# Nanobody substitutions at a helix-and-strand site on a recombinase

The site on this Betaproteobacteria recombinase asks a binder to cover aromatic and aliphatic side chains while accommodating both acidic and basic ones, across a surface of helix, loop and strand. The binder is a nanobody, numbered sequentially along its chain. All structures and binding outcomes here are computer predictions, not measurements.

Target: MSARLYKEFVLSGPAVWQLVKELVREHAKAYIERGTPLRVIFTTEERRRSVEANAHYWGYVLRSIAEQAWVNDRQFDADTWHEYYAGLYCPKVEFVLPTGEIATRRKSTSEMGQKEFAEYVTRVQSNAAQEHAVEFTNGF

Starting nanobody: EVKLVESGGGLVQPGGSLRLSCAASGSSFSIRRMGWYRQTPGKQRDLVADIFSGIMTRYGDSVKGRFTISRDNTKNTVYLQMNSLKPEDTAVYYCYGWAKGGFDYWGQGTQVTVSS

Modelled complex:
């Protein structure tokens, strides 16, 4: 049991649930005995589609910026660059306070749909290339 | 509840200097971005300068080289040193702050007038 187990299912019907049950039956005991039990995550398919885009943003875009950009002879980690760009490019949204007053905040990137997030990431890459000389070898 | 209080505005001759201060009160957690916008009558507020995380600065094109923004994180206070002032710098200067979680805060504004 040296390899990491990773499987994804879309629960589109009962037949898929049977496949999930068989995987759990086949593997769960062994991973419990290792002290590394299986983790099961239930999420909607919509959230699942954004996971790949989010991984690209964090694992490639922000990482490239963190490794290449220098500001006043310092570098910053991906979390800091995320907060920096979120503060610049996330749009404002309105909400109602408990008092009934209307207030605004910046939308989180996690609240963006797929198209909006892709546009946001494009803006981040464009600025980083232009203002911080970051090169993105992944092309367009 | 966060409150931003500006100080240091006033009248100054062309070529002179002013130092604006803006203190954040009413919050124990840091405002991550602080800075200054300015507005003349009939126009939108324009970025003058801001500072993120105490280090990363942005400047409007018309003030680069003349204005310097800095922040004292222990006092939650941002400073704008304005040198070589021009009549075109005459405006109401608003302190701006952005906190983690996405909330924006604005001060009431302070008048800066550059006139002989």
């Amino acid at each position: 049991m040296s390899a990491r187990l990773y499987k994804e299912f879309v629960l589109s019907g009962p037949a898929v649930w049977q496949l999930v049950k068989e995987l759990v039956r086949e593997h769960a005991k062994a991973y419990i005995e290792r002290g590394t039990p299986l983790r099961v995550i239930f999420t909607t398919e919509e959230r699942r589609r954004s996971v790949e885009a989010n991984a690209h943003y964090w694992g490639y875009v922000l990482r490239s910026i963190a490794e290449q950009a220098w500001v006043n002879d310092r570098q910053f980690d991906a979390d800091t660059w995320h907060e920096y760009y979120a503060g610049l490019y996330c749009p404002k949204v309105e909400f109602v306070l408990p008092t009934g007053e209307i207030a605004t905040r910046r939308k989180s990137t996690s609240e963006m749909g797929q198209k909006e997030f892709a546009e946001y990431v494009t803006r981040v890459q464009s600025n980083a290339a232009q203002e911080h000389a970051v090169e993105f070898t992944n092309g367009f | 509840e966060v409150k931003l209080v500006e100080s240091g505005g006033g009248l100054v001759q062309p070529g002179g200097s002013l130092r604006l201060s803006c203190a954040a009160s009413g919050s124990s957690f840091s405002i991550r971005r602080m800075g200054w916008y300015r507005q003349t009558p009939g126009k939108q507020r324009d970025l003058v300068a801001d500072i993120f995380s105490g280090i990363m600065t942005r400047y409007g094109d018309s003030v680069k080289g003349r204005f310097t923004i800095s922040r004292d994180n222990t006092k939650n206070t941002v400073y704008l040193q304005m040198n070589s002032l021009k009549p075109e710098d005459t405006a109401v200067y608003y302190c701006y702050g952005w906190a983690k979680g996405g909330f924006d805060y604005w001060g009431q504004g302070t008048q800066v007038t550059v006139s002989s």

Each round modifies the running best, initially the starting nanobody, and is compared with it.

## Round 1: M56I/D104S

M56I/D104S is computed to be unfavorable. In CDR2, M56 lies against target F76, W81 and Y84, while D104 in CDR3 forms salt bridges with target K92 and R106. Serine gives up that charge, but the variant cannot be placed reliably, and neither substitution is isolated.

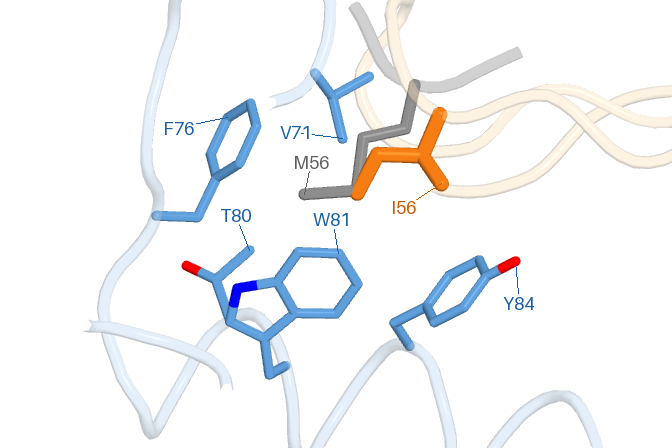
M56I near target F76, W81 and Y84, with the old side chain gray, the new one orange and target residues blue. These views use one predicted model apiece and draw its polar contacts as dashes; the text goes by what most predictions agree on, which may be fewer bonds.

## Round 2: G102Y

With G102Y, predicted binding is reduced. The backbone of G102 in CDR3 hydrogen-bonds to that of target R106. The variant's position is uncertain; tyrosine may crowd this close approach or disfavor a conformation open to glycine.

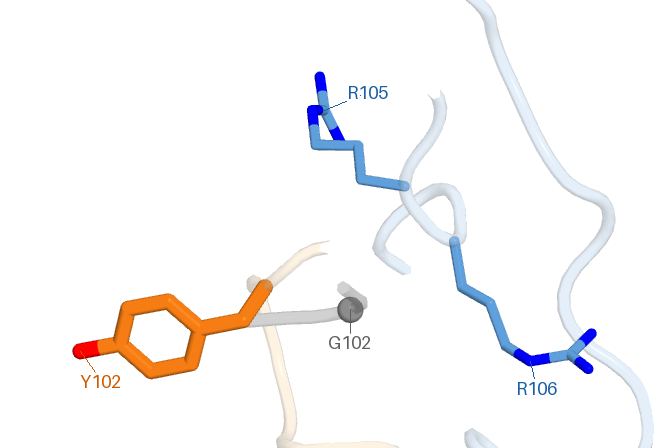
G102Y laid onto the earlier design's pose, beside target R105 and R106.

## Round 3: R32N/R58L

R32N/R58L is expected to hurt. R32 in CDR1 pairs with target E83, and R58 in CDR2 rests against target L88. Both positive charges disappear, but no dependable complex emerges to show which change matters.

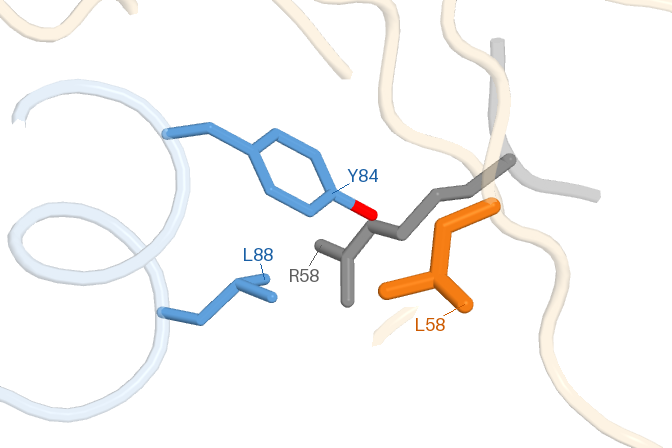
R58L near target Y84 and L88.

## Round 4: F52I/F103L

Predicted binding is reduced by F52I/F103L. F52 in CDR2 covers target E83 and Y84, and F103 in CDR3 meets target F95 and R105. Smaller aliphatic groups may cover these surfaces less well, although the variant's binding mode is unresolved.

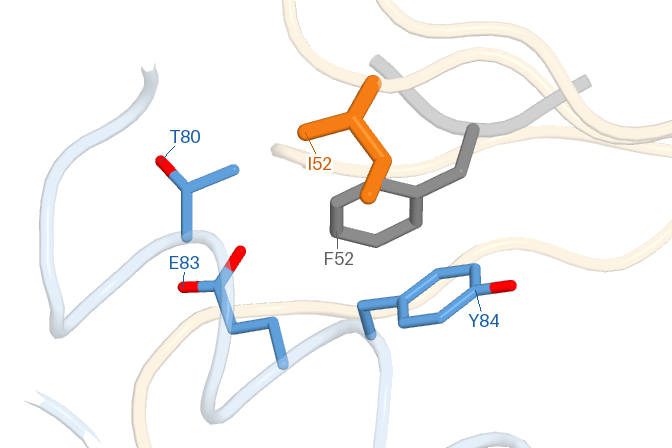
F52I near target T80, E83 and Y84.

## Round 5: S53L/M56I

S53L/M56I is computed to be favorable and becomes the running best. In CDR2, S53 has no persistent contact, whereas L53 grazes target T80. I56 keeps methionine's partners and adds target V71, suggesting that a branched hydrophobe suits this patch. Binder R33 also shifts from target Y84 and L88 toward G87. M56I thus appears in both a loss and a gain, and its own contribution is unknown.

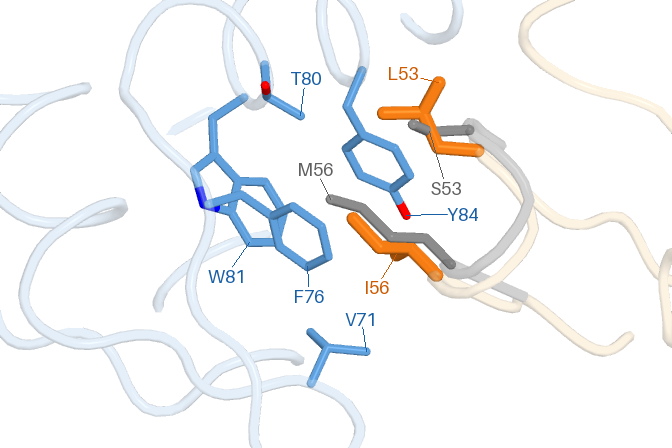
S53L/M56I with target V71, F76, T80, W81 and Y84.

## Round 6: W98Q

Predicted binding is improved by W98Q, which is carried forward. In CDR3, W98 leans on target E83 and G87; glutamine stays against G87 and hydrogen-bonds to its backbone. Binder R33 returns to target Y84 and L88, away from the like-charged R106. A slimmer, polar side chain seems to fit better here, even though binder D104 loses its salt bridge to R106.

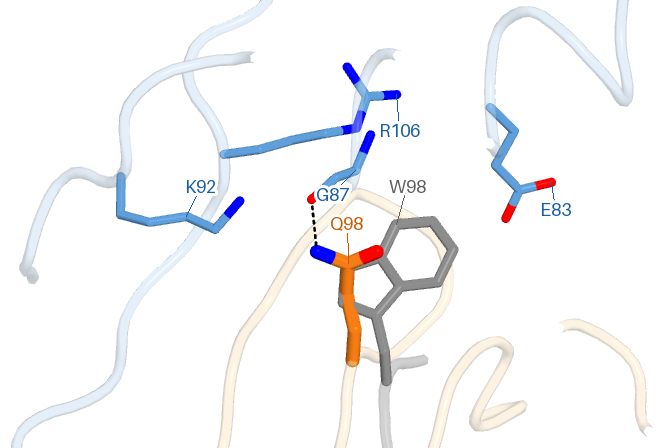
W98Q with target E83, G87, K92 and R106.

## Round 7: R58K

R58K is expected to hurt. Lysine retains the charge and the contact with target L88, but binder Q98 loses its hold on target G87. The cost may therefore be indirect.

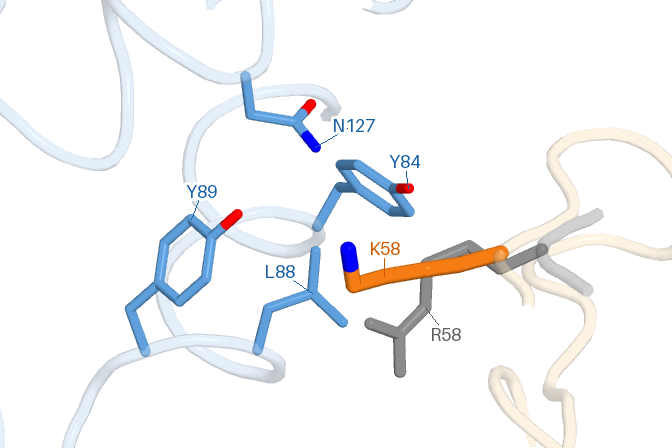
R58K near target Y84, L88, Y89 and N127.

## Round 8: I56A/Q98N

Under I56A/Q98N, predicted binding is sharply reduced. Alanine removes most of the side chain touching target V71, F76, W81 and Y84, and asparagine may be too short to reach the G87 backbone. With no trustworthy structure for the variant, both explanations remain tentative.

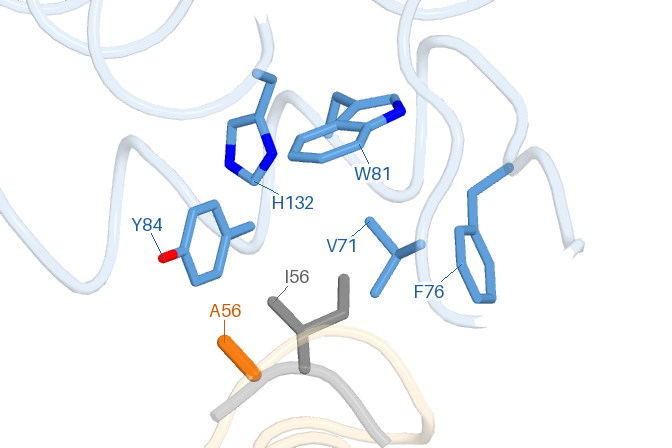
I56A near target V71, F76, W81 and Y84.

## Round 9: R33W/I55V

R33W/I55V is computed to be favorable, giving a new running best. In CDR1, R33 touches target Y84 and L88 and hydrogen-bonds to the Y84 backbone. W33 spans Y84, G87 and L88 and bonds to the E83 backbone instead. The broad indole plausibly fills the space beside side-chain-free G87, though the pair's effects are not separated.

In CDR2, V55 keeps target F76 but lacks isoleucine's contacts with V71 and R74. Binder Y96 gains a hydrogen bond to target K92, Q98 switches its bond to target R106, and R32 loses its salt bridge.

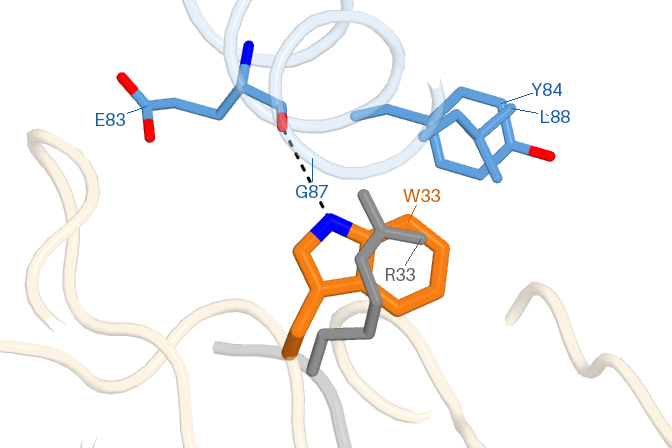
R33W with target E83, Y84, G87 and L88.

## Round 10: W33N

W33N is expected to hurt badly. Asparagine makes no lasting contact with the helix that tryptophan covers, and binder Q98 releases target R106. The salt bridge from binder R32 to target E83 returns without compensating. This single substitution suggests that position 33 needs reach and surface area.

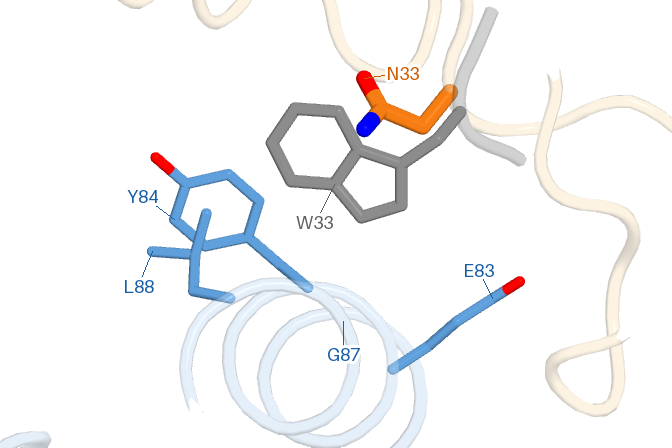
W33N near target E83, Y84, G87 and L88.

## Round 11: W33V/Q98W

W33V/Q98W is computed to be strongly unfavorable. Valine also fails to engage the helix. W98 contacts target E83, G87 and R106 but lacks glutamine's hydrogen bond, and the nanobody shifts. Salt bridges return at binder R32 and D104, yet neither they nor a tryptophan at 98 appear to replace W33.

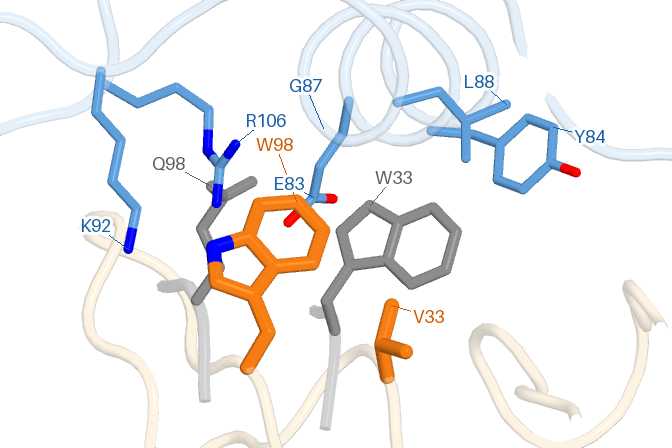
W33V/Q98W with target E83, Y84, G87, L88, K92 and R106.

## Round 12: V55T/G101R

For V55T/G101R, predicted binding is reduced. Threonine turns valine's contact with target F76 into a light brush along V71, N72 and F76, perhaps because its hydroxyl suits the ring poorly. In CDR3, R101 only skims target E83 and R106. The hydrogen bonds from the G101 backbone and W33 to E83 both vanish.

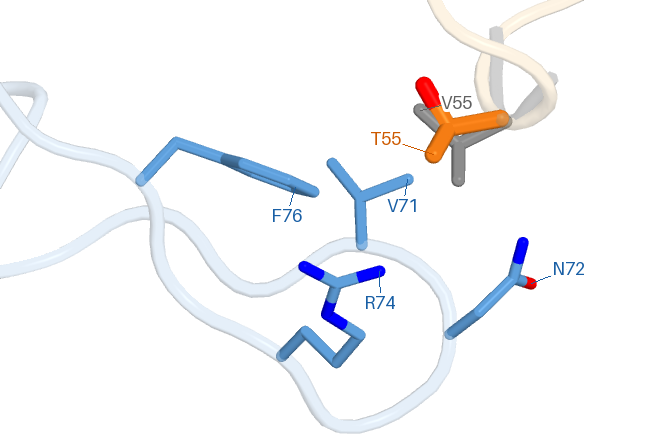
V55T near target V71, N72, R74 and F76.

## Round 13: F52V/F103Y

F52V/F103Y is expected to hurt substantially. Of phenylalanine's partners at 52, target T80, E83 and Y84, valine keeps only Y84, and binder W33 loses its hydrogen bond. Y103 retains target F95 and adds R105. Lost helix coverage is the likelier cause, but a penalty from the new hydroxyl is not excluded.

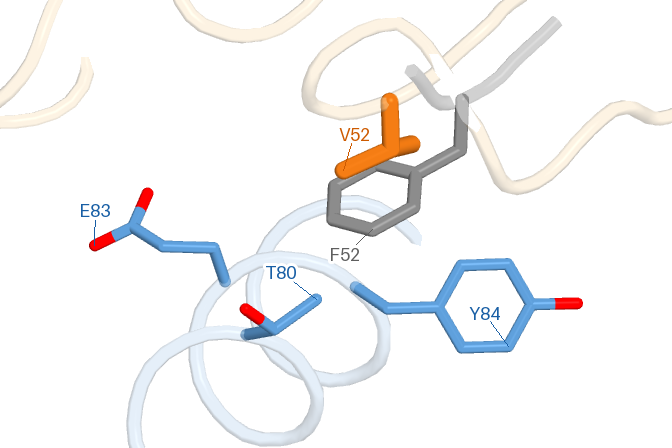
F52V near target T80, E83 and Y84.

## Round 14: G101Q

Predicted binding is essentially unchanged by G101Q, which is not retained. Glutamine makes marginal contact with target R106, and the bonds from binder positions 101 and 33 to target E83 again disappear. A restored R32 salt bridge and a new hydrogen bond from the binder's K100 backbone to R106 may offset them. Losing the E83 bonds therefore need not explain round 12.

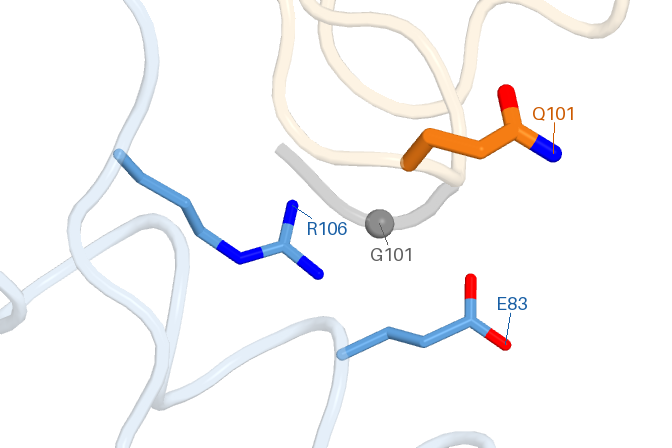
G101Q near target E83 and R106.

## Round 15: A99R

A99R is computed to be about neutral, and the running best stands. Like alanine, arginine at this CDR3 position scarcely reaches target E83 and R106, so its charge apparently finds no firm partner.

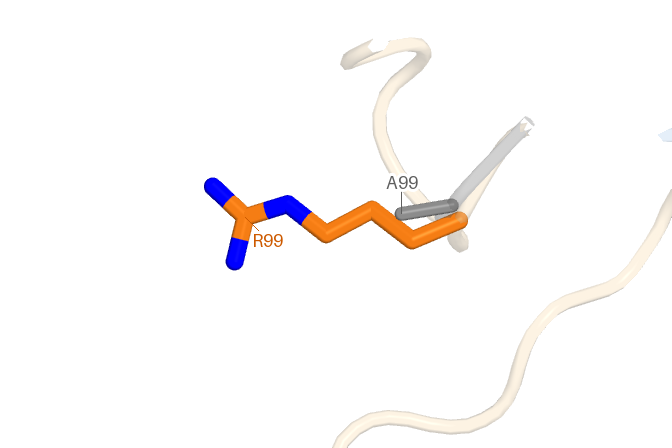
A99R, with no target residue close enough to be drawn.

## Round 16: F52V/D104E

With F52V/D104E, predicted binding is greatly reduced. Binder D104 forms a salt bridge with target K92 and hydrogen-bonds with target T104, including backbone to backbone. The longer glutamate could upset this geometry, but the variant has no reliable placement, and F52V also appears in the large loss of round 13.

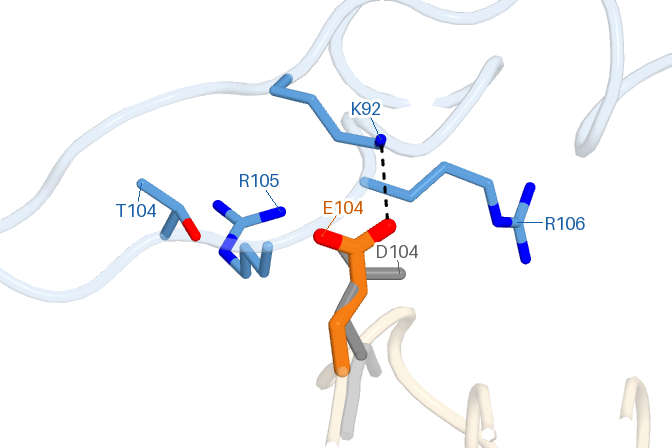
D104E near target K92, T104, R105 and R106.

## Overall best design

The best design comes from round 9 and carries R33W/S53L/I55V/M56I/W98Q. Its predicted binding is greatly improved over the start, with moderate confidence in the modelled interface.

Final nanobody: EVKLVESGGGLVQPGGSLRLSCAASGSSFSIRWMGWYRQTPGKQRDLVADIFLGVITRYGDSVKGRFTISRDNTKNTVYLQMNSLKPEDTAVYYCYGQAKGGFDYWGQGTQVTVSS

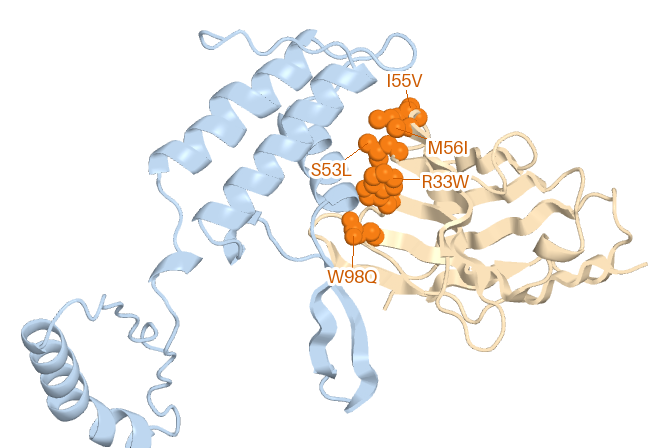
The final complex, with the target pale blue, the binder pale orange and side chains that differ from the start as orange spheres.

## What the target wants

The predictions favor broad aromatic coverage of the target helix: binder W33 over Y84, G87 and L88, and F52 over T80, E83 and Y84. Beside these, they favor hydrophobes, with V55 against target F76 and I56 against V71, W81 and Y84. At binder position 58, next to target L88, arginine fares better than lysine.

Along the target strands, the favored CDR3 places polar Q98 and compact G102 at R106, F103 at F95, and acidic D104 at K92 and T104, with Y96 also bonding to K92. Evidence for binder positions 52, 55, 56, 103 and 104 comes only from paired substitutions. Positions 99 and 101 tolerate arginine and glutamine, respectively, without predicted gain.

The predictions argue against small side chains at binder position 33, tyrosine at 102 and, less directly, shrinking 52 or 56. Extra salt bridges do not appear to make up for lost coverage of the helix.